# Shaping a nanobody against YjjQ

The target is the transcription factor YjjQ from Serratia, or possibly one domain of it: MLGIMIKDNNAAYALGLRLGLEQAFSSCAQTVKYFDFADDAWCCDIIFQQIDPGTDCLLATPYIQQGFKGIFFPIVERDTNEKGKNEVCECLRHFPIIFRDEPLGTVVDRVVRQLECRDRVKHVEHDSIMTKSCCVCGRLRLSTNEMKVIKLLSKEYSLTRISYVLKKSVKTVFTQKKSAMKKLNLKSNQELYSFIINNKEMIGLF

The starting nanobody, numbered sequentially rather than by an antibody scheme: DVQLQESGGGLVQAGGSLRLSCAASGSVSSFFRMGWWRQAPGKEREFVARISNDGSTLLADSVKGRFTISIDSAENTLALQMNRLKPEDTAVYYCFAVDDKKYWGQGTQVTVSS

The predicted pose of the binder on its target:
């Protein structure tokens, strides 16, 4: 039996991927169980995660901290700009990337083949995730304190309430919020709250 | 419904050992996965260890090399052997199991004094 999680805001795509995987694994006499909540990552052998702009350096790190030890499939929007900016962060190249515009049948076949190799530990081993920064893309990962601030903001705490909880000045909390926003490439409070809404369950793992 | 009951918690000095057990009303070998989480006062719940139905195990880095998770088929229990305990291991320890549903125990207190 395989544990599977699909974290994608596109419900139709997520349902199609789920149904395609069920059909393919039924043909292999392999049973599957789906988990919907990010804190169930410890139950999973496979996680599919939509990667939003600015979150590509988070990757599988929150799930690994929850005991995940399986294959991580980032789902990425294909850049319509074909100038070859190589639209994905170099850190993502350590994972079996899924582009959302791929035919689902092709995606499903690739997932099944990846599992049949039984060498998934070498593909999604934690080597590329263990650093404080992404040395390949040059971006800094969130610090422990920055993660705590973002987590408390996701619970709708005011900066004043966060300052009491963390026993830090309001100025320090504000500075940590701004530093986190810079690392996540979020340029406004509006972008920050959109990021929080779209990633609330993952942020809960911080 | 499956019921999980933890036992074996208590007070122990730093460097000591405890063995936690989790009894299930069903067969422990029938679960997809079983394991242990812990929660210290004022802290978030923390993953400790899991064991899968194929016998594979995973331990959190904070306990790796000190804790061992196993299934005792004769007693129909999940076990957590905790060695070289530290004050930081002080928490309520929860047994969990997964098949079609998620099941949690009531928790057992482990207190490690310095």
């Amino acid at each position: 039996m395989l544990g599977i999680m699909i974290k994608d805001n596109n419900a139709a795509y997520a349902l199609g991927l789920r149904l395609g995987l069920e059909q393919a694994f039924s043909s292999c006499a392999q049973t599957v169980k789906y988990f919907d909540f990010a804190d169930d990552a410890w139950c999973c052998d496979i996680i599919f995660q939509q990667i939003d702009p600015g979150t590509d350096c988070l990757l599988a790190t929150p799930y690994i901290q929850q005991g995940f030890k399986g294959i991580f499939f980032p789902i990425v929007e294909r850049d319509t700009n074909e100038k070859g900016k190589n639209e994905v962060c170099e850190c993502l190249r350590h994972f079996p990337i899924i582009f959302r515009d791929e035919p689902l049948g092709t995606v499903v076949d690739r997932v099944v083949r990846q599992l049949e190799c039984r060498d998934r530990v070498k593909h999604v081993e934690h080597d590329s995730i263990m650093t404080k920064s992404c040395c390949v893309c040059g971006r800094l990962r969130l610090s422990t304190n920055e993660m705590k601030v973002i987590k408390l903001l996701s619970k709708e705490y005011s900066l004043t309430r966060i300052s009491y909880v963390l026993k830090k000045s309001v100025k320090t909390v504000f500075t940590q919020k701004k530093s986190a926003m810079k690392k996540l490439n979020l340029k406004s409070n509006q972008e920050l709250y959109s990021f929080i809404i779209n990633n609330k369950e993952m942020i809960g793992l911080f | 419904d499956v019921q999980l009951q933890e036992s074996g918690g208590g007070l122990v000095q730093a460097g000591g050992s405890l063995r936690l057990s989790c009894a299930a009303s069903g067969s422990v070998s029938s679960f997809f996965r079983m394991g242990w989480w812990r929660q210290a006062p004022g802290k978030e719940r923390e993953f400790v260890a899991r064991i899968s139905n194929d016998g594979s195990t995973l331990l959190a880095d904070s306990v790796k090399g000190r804790f061992t998770i196993s299934i005792d088929s004769a007693e129909n229990t999940l076990a957590l052997q905790m060695n070289r305990l530290k004050p930081e291991d002080t928490a309520v320890y929860y047994c969990f199991a997964v098949d079609d549903k998620k099941y949690w125990g009531q928790g057992t207190q482990v207190t490690v004094s310095s």

Every structure and every effect on binding described here is computed, not measured.

## The binder's three loops

What does F32Y+D100S do, adding a hydroxyl in CDR1 and removing a charge from CDR3? The model cannot place the starting nanobody reliably, so its Phe32 and Asp100 have no known partners. Predicted binding is weaker. The mutant cannot be placed either, leaving no contacts to explain why, and the start remains the incumbent, the best design so far.

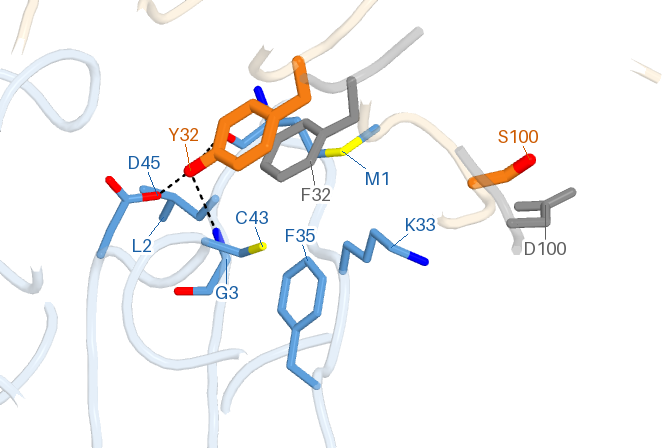
F32Y+D100S near target Met1, Lys33 and Phe35, with old side chains in gray, new ones in orange and target residues in blue. Dashes in these pictures mark polar contacts in a single prediction; the description keeps to bonds found in a majority of the models.

How about R33Y+S52N, where the binder's Arg33 in CDR1 and Ser52 in CDR2 likewise have no assignable contacts? By the model, this mutant is less likely to bind. Trading a charge for a ring and enlarging a polar side chain yields no settled complex, so the cause stays open.

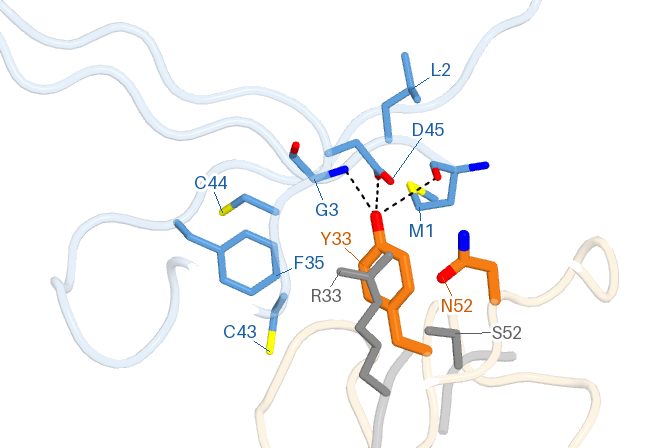
R33Y+S52N beside target Met1, Phe35, Cys43 and Asp45.

What follows from F32W+V98A+K101R, which enlarges the binder's Phe32, trims Val98 and keeps the charge of Lys101, all without known partners? The prediction is for weaker binding. There is still no dependable geometry to interpret, and the substitutions are dropped.

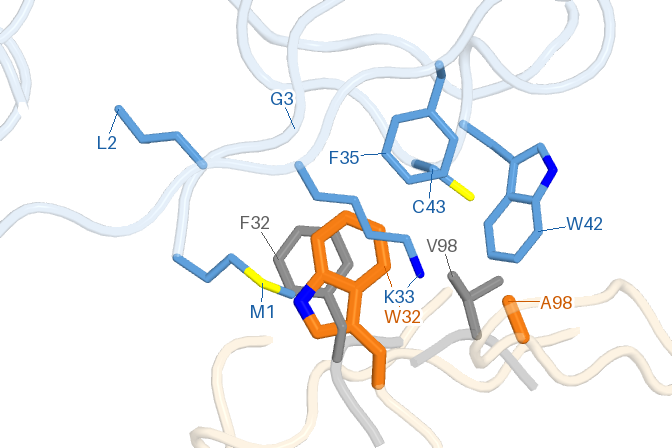
F32W+V98A with target Met1, Lys33, Phe35 and Trp42.

And S56F+F96A+D100E, which puts a ring on the binder's Ser56, takes one from Phe96 and lengthens Asp100, none of them with defined contacts? The modelled interface improves, and this mutant becomes the incumbent. The nanobody now has a definite position, with Ala96 in CDR3 resting against target Trp42. Its Phe56 has no consistent partner, and its Glu100 only grazes target Lys33. Alanine may leave room for the bulky tryptophan, though three simultaneous changes prevent crediting any one.

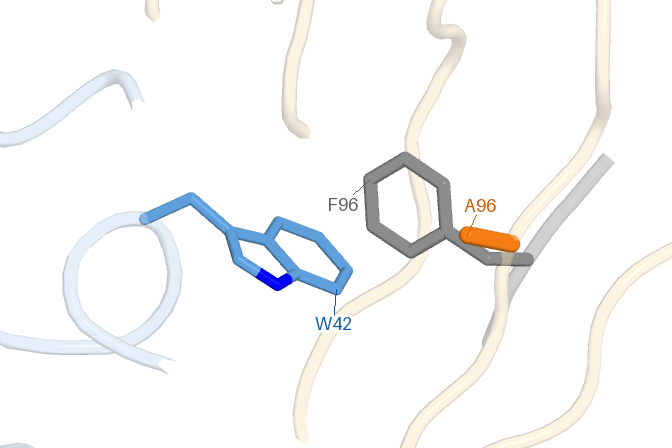
F96A next to target Trp42.

## Around the target's Trp42 and Lys33

What happens with R33F+F56D+A96F? The binder's Arg33 lies against target Trp42 and Cys43 and forms a salt bridge with Asp45; its Phe56 has no regular contact, and its Ala96 meets target Trp42. Predicted binding is far weaker, and the complex loses its defined arrangement. The restored ring at 96 may crowd the tryptophan, but the lost salt bridge or the added acid could also contribute.

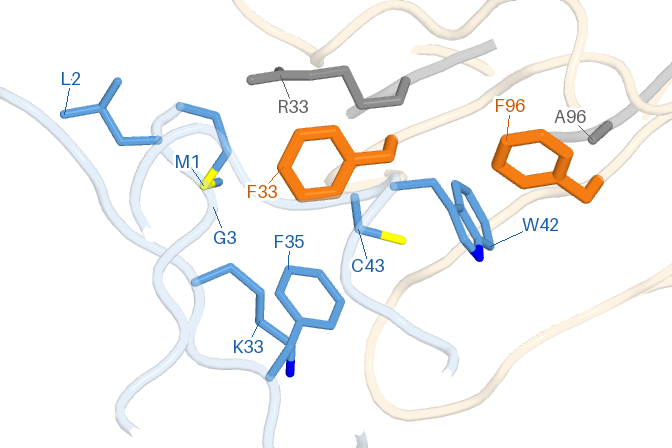
R33F+A96F among target Phe35, Trp42 and Cys43.

How does F32D+R33I fare? The binder's Phe32 spreads across target Met1, Leu2, Gly3, Lys33 and Phe35, while its Arg33 holds the contacts just described. The mutant is more likely to bind, by the model, and takes over as incumbent.

The nanobody shifts on the target. Its Asp32 touches Met1 and makes a salt bridge with Lys33, and its Ile33 fits against target Met1, Trp42 and Cys43. In CDR2, Arg50 gains contact with target Cys43, while Asn53 and Asp54 hydrogen-bond to the backbone of target Met1. An acid facing lysine and a branched hydrocarbon facing a nonpolar patch both make chemical sense, but their effects cannot be separated.

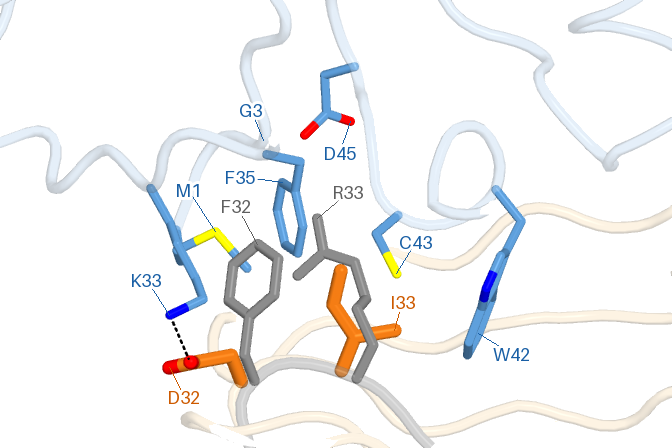
F32D+R33I with target Met1, Lys33, Trp42, Cys43 and Asp45.

What comes of G35S+K102V, when the binder's Gly35 just brushes target Trp42 and its Lys102 pairs with target Asp39 and Asp40? The modelled interface deteriorates sharply. No reliable placement remains. Valine cannot complement those acids, and serine may intrude on space that glycine leaves open.

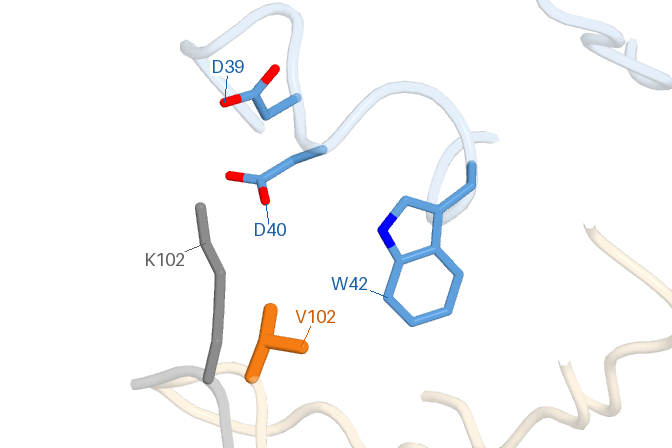
K102V near target Asp39, Asp40 and Trp42.

Which way does R50K+L59F+K102Q go? The binder's Arg50 presses on target Trp42 and Cys43, hydrogen-bonds to their backbone and forms a salt bridge with Asp45. Its Leu59 skims target Lys69, and its Lys102 pairs with Asp39 and Asp40. Binding is predicted to be weaker, so the incumbent stays.

The new Lys50 keeps only the interactions with target Trp42, and Phe59 finds no lasting partner. The binder's Gln102 hydrogen-bonds to target Asp40 and touches Trp42, but makes no salt bridge. Lysine's single amine seems unable to do the work of arginine's broad guanidinium group, and the charge lost at 102 may add to the cost.

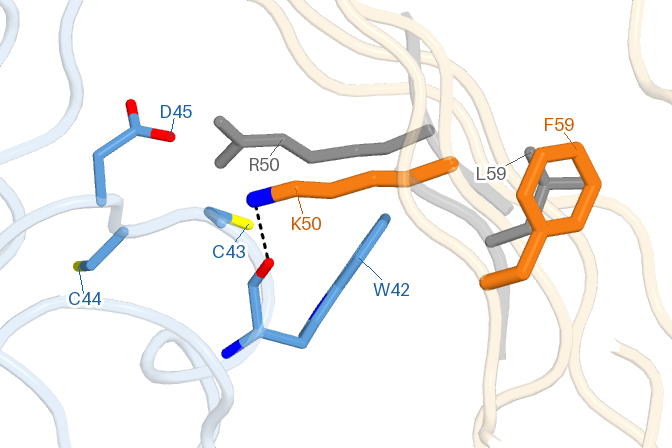
R50K+L59F with target Trp42, Cys43, Cys44 and Asp45.

What should we expect of D32V+F56Q? The binder's Asp32 contacts target Met1 and pairs with Lys33, while its Phe56 lightly touches target Asp45 and Asp119. The model makes this mutant much less likely to bind.

The new Val32 keeps both neighbours without the salt bridge, and Gln56 grazes target Arg120 and Lys122. The binder's Arg50, Asn53 and Glu100 lose interactions with target Cys43, Met1 and Lys33, respectively. Its Leu58 gains target His123, but its Asp61 approaches the like-charged target Glu125. Poorer charge matching is a plausible cause.

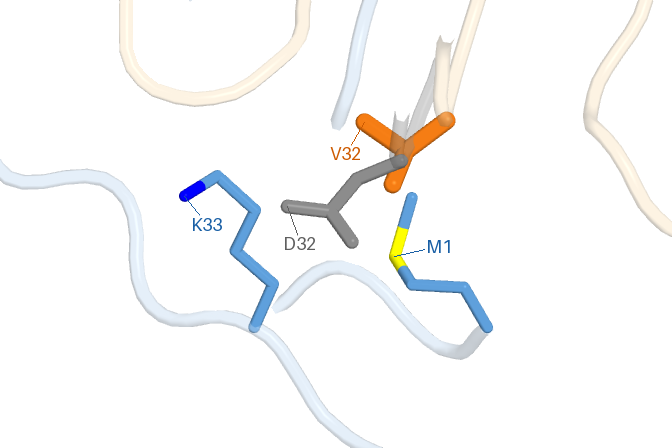
D32V beside target Met1 and Lys33.

## The target's N-terminus and residues 42 to 45

Suppose we make G35A+R50S, with the binder's Gly35 at the edge of target Trp42 and its Arg50 engaging Trp42, Cys43 and Asp45: what then? Predicted binding falls steeply, and the nanobody no longer settles in place. Serine is probably too short to replace arginine, and it carries no charge, although the added methyl at 35 may matter too.

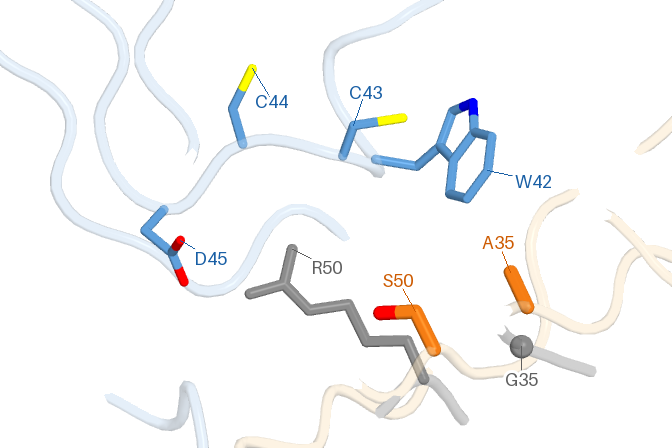
G35A+R50S by target Trp42, Cys43, Cys44 and Asp45.

What is the effect of turning two acids into amides with D54N+D99N? The binder's Asp54 hydrogen-bonds to the backbone of target Met1, and its Asp99 has a backbone hydrogen bond with target Lys33. The modelled interface deteriorates greatly. Both asparagines merely brush those partners; the binder's Asn53 also loses its bond to Met1, and its Glu100 a salt bridge to Lys33. Since the shapes hardly change, charge or hydrogen-bonding pattern may be what holds this network together.

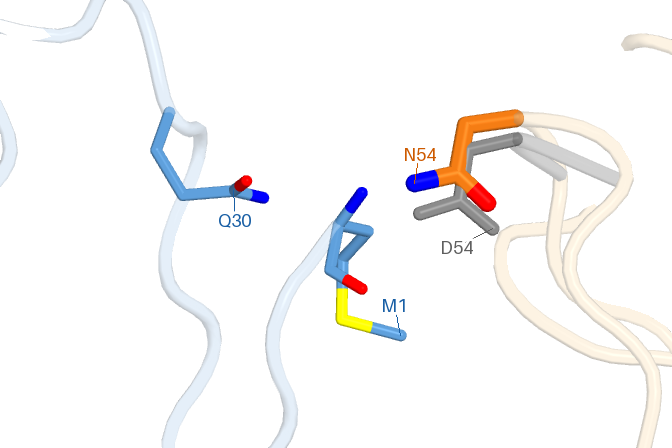
D54N near target Met1 and Gln30.

How does the target receive I33M+G35M, given that the binder's Ile33 sits against Met1, Trp42 and Cys43 and its Gly35 scarcely reaches Trp42? The mutant is far less likely to bind, by the model. Both methionines contact target Cys43, and Met33 retains target Met1, but neither lies against Trp42. The binder's Trp37, Phe47 and Arg50 lose their packing with target Gln66, Gly67 and Trp42, respectively. The longer chains may fill space that the tryptophan needs.

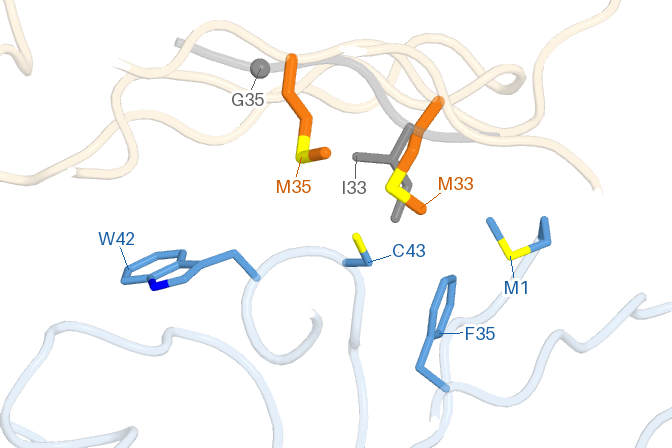
I33M+G35M among target Met1, Phe35, Trp42 and Cys43.

Where does R50S+N53D lead? The binder's Arg50 grips target Trp42, Cys43 and Asp45, and its Asn53 bonds to the backbone of target Met1. Much weaker binding is predicted, with no trustworthy complex. Serine gives up arginine's reach and charge, and aspartate lacks asparagine's side-chain hydrogen-bond donor; either loss could be responsible.

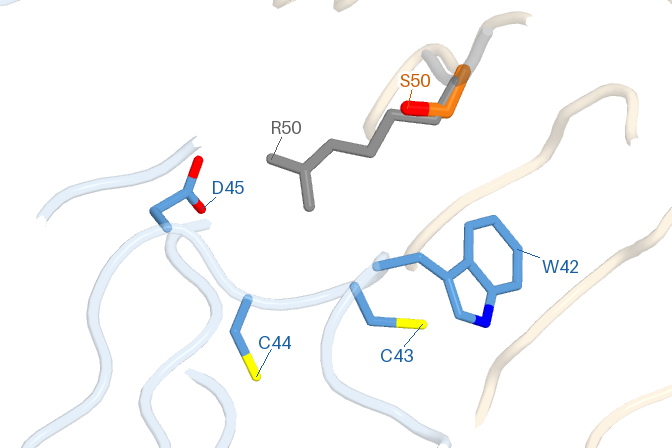
R50S laid onto the incumbent's pose, with target Trp42, Cys43 and Asp45.

What about R50Y+F56G, which puts a ring where the binder's Arg50 meets target Trp42, Cys43 and Asp45, and removes the Phe56 ring that skims target Asp45 and Asp119? The modelled interface deteriorates badly, and the nanobody's position becomes uncertain. Tyrosine offers bulk but no salt bridge, while glycine may loosen CDR2.

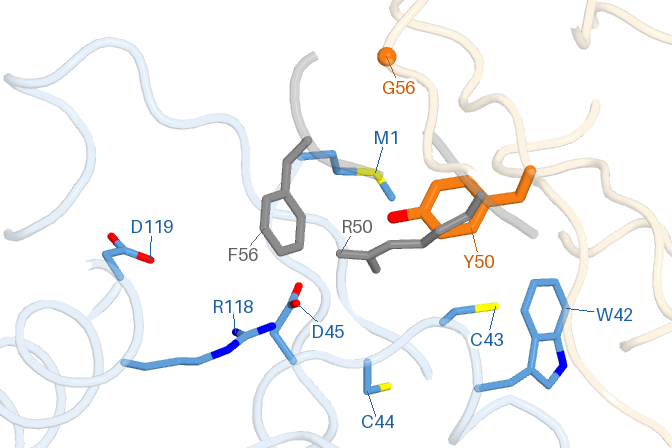
R50Y+F56G with target Trp42, Cys43, Asp45 and Asp119.

How does the model judge D32E+G35N, when the binder's Asp32 meets target Met1 and pairs with Lys33, and its Gly35 borders target Trp42? It finds the mutant far less likely to bind and cannot position it with confidence. The charge at 32 survives, so suspicion falls on glutamate's extra length or on crowding at 35, where other replacements of glycine also accompany large losses.

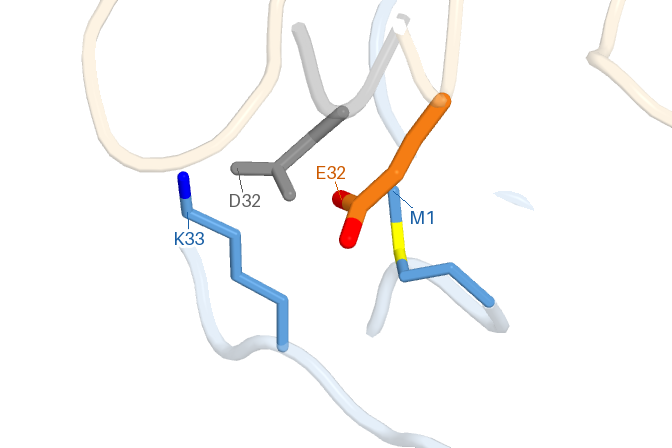
D32E beside target Met1 and Lys33.

## Where CDR2 and CDR3 meet the target

What results from L58V+K102R? The binder's Leu58 grazes target Lys69, and its Lys102 forms salt bridges with target Asp39 and Asp40, also lying against the latter. Predicted binding is stronger, and this mutant is the new incumbent.

The binder's Val58 now rests against Lys69, and its Arg102 pairs with Asp40 alone. Its Arg50 moves a backbone hydrogen bond from target Cys43 to Cys44. Closer packing at 58, with the positive charge kept at 102, may be the advantage, though the contacts do not settle it.

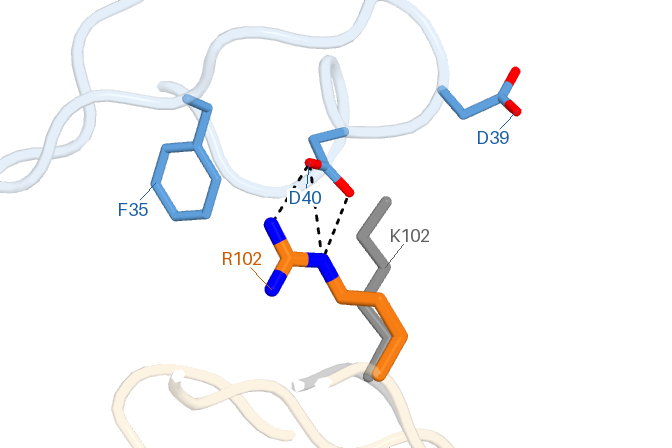
K102R near target Phe35, Asp39 and Asp40.

What does S52T+F56M+A96W bring? In this incumbent, Ser52 brushes target Met1 and Arg120, Phe56 lies on target Arg120 and Val121, and Ala96 meets target Trp42. There is a large deterioration in the modelled interface.

The new Thr52 only grazes Met1, Met56 has no stable partner, and Trp96 contacts target Cys43 instead of Trp42. The binder's Ile33 and Arg50 also stop packing against Trp42, and its Phe47 leaves target Gly67. As with phenylalanine, a large ring at 96 may displace the target's tryptophan.

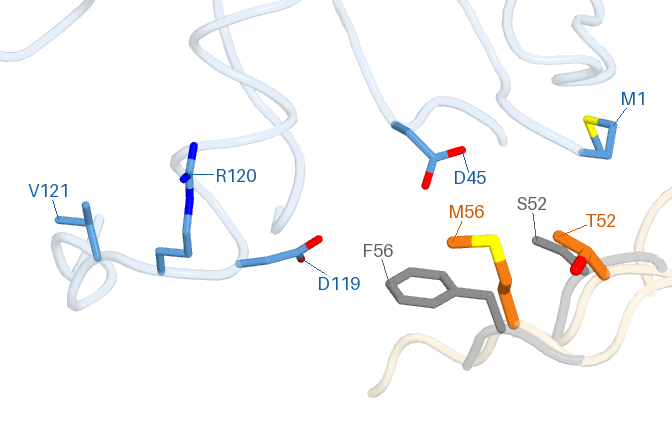
S52T+F56M with target Met1, Asp119, Arg120 and Val121.

And how does R50Y+D99E turn out? The binder's Arg50 bonds to the backbone of target Trp42 and Cys44, lies against Trp42 and Cys43, and pairs with Asp45; its Asp99 just reaches target Lys33. Predicted binding is much weaker, with no well-defined complex. This echoes the earlier tyrosine mutant and points to the missing arginine, though the longer acid at 99 cannot be excluded.

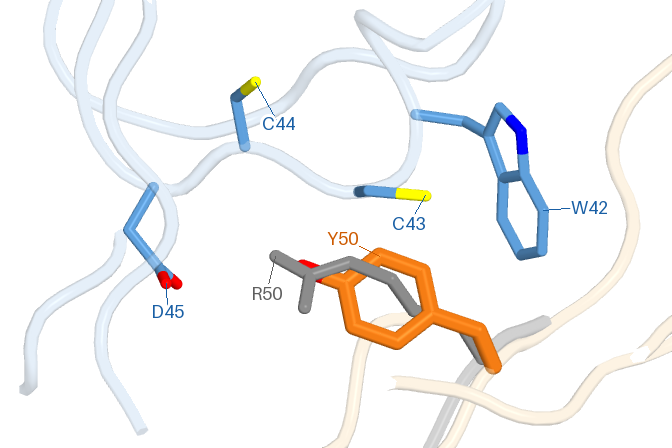
R50Y laid onto the incumbent's pose, with target Trp42, Cys44 and Asp45.

## The interface as a whole

The best design overall carries F32D+R33I+S56F+L58V+F96A+D100E+K102R. By the model it is far more likely to bind than the start, although its interface is predicted with only moderate confidence.

Its sequence is: DVQLQESGGGLVQAGGSLRLSCAASGSVSSFDIMGWWRQAPGKEREFVARISNDGFTVLADSVKGRFTISIDSAENTLALQMNRLKPEDTAVYYCAAVDEKRYWGQGTQVTVSS

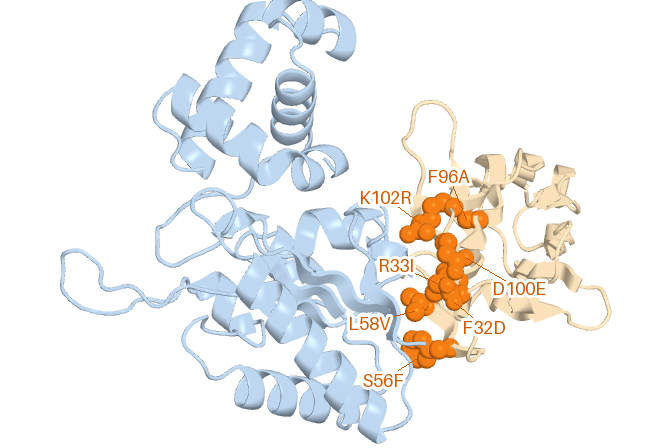
The final complex, with the target in pale blue, the binder in pale orange and side chains that differ from the start as orange spheres.

So what does this target want? The predictions favor a roomy, largely nonpolar cradle for its Trp42, built from the binder's Ile33, Ala96 and Val98 and framework residues Trp37 and Phe47, with Gly35 left small. They also favor arginine at binder position 50, where it combines packing, backbone hydrogen bonds and a salt bridge to target Asp45.

Around that centre, they favor complementary charges: the binder's Asp32, Asp54, Asp61 and Arg102 face the target's Lys33, Arg120, Lys69 and Asp40, respectively. The binder's Asn53 and Asp54 hold the backbone of target Met1, its Phe56 covers target Arg120 and Val121, and its Val58 rests on target Lys69.

Every mutant combines substitutions, so these preferences are inferences from recurring patterns. Within that limit, the predictions argue against replacing the binder's Arg50, adding a side chain at 35, placing a large ring at 96, or removing the charges at 32, 54 and 102.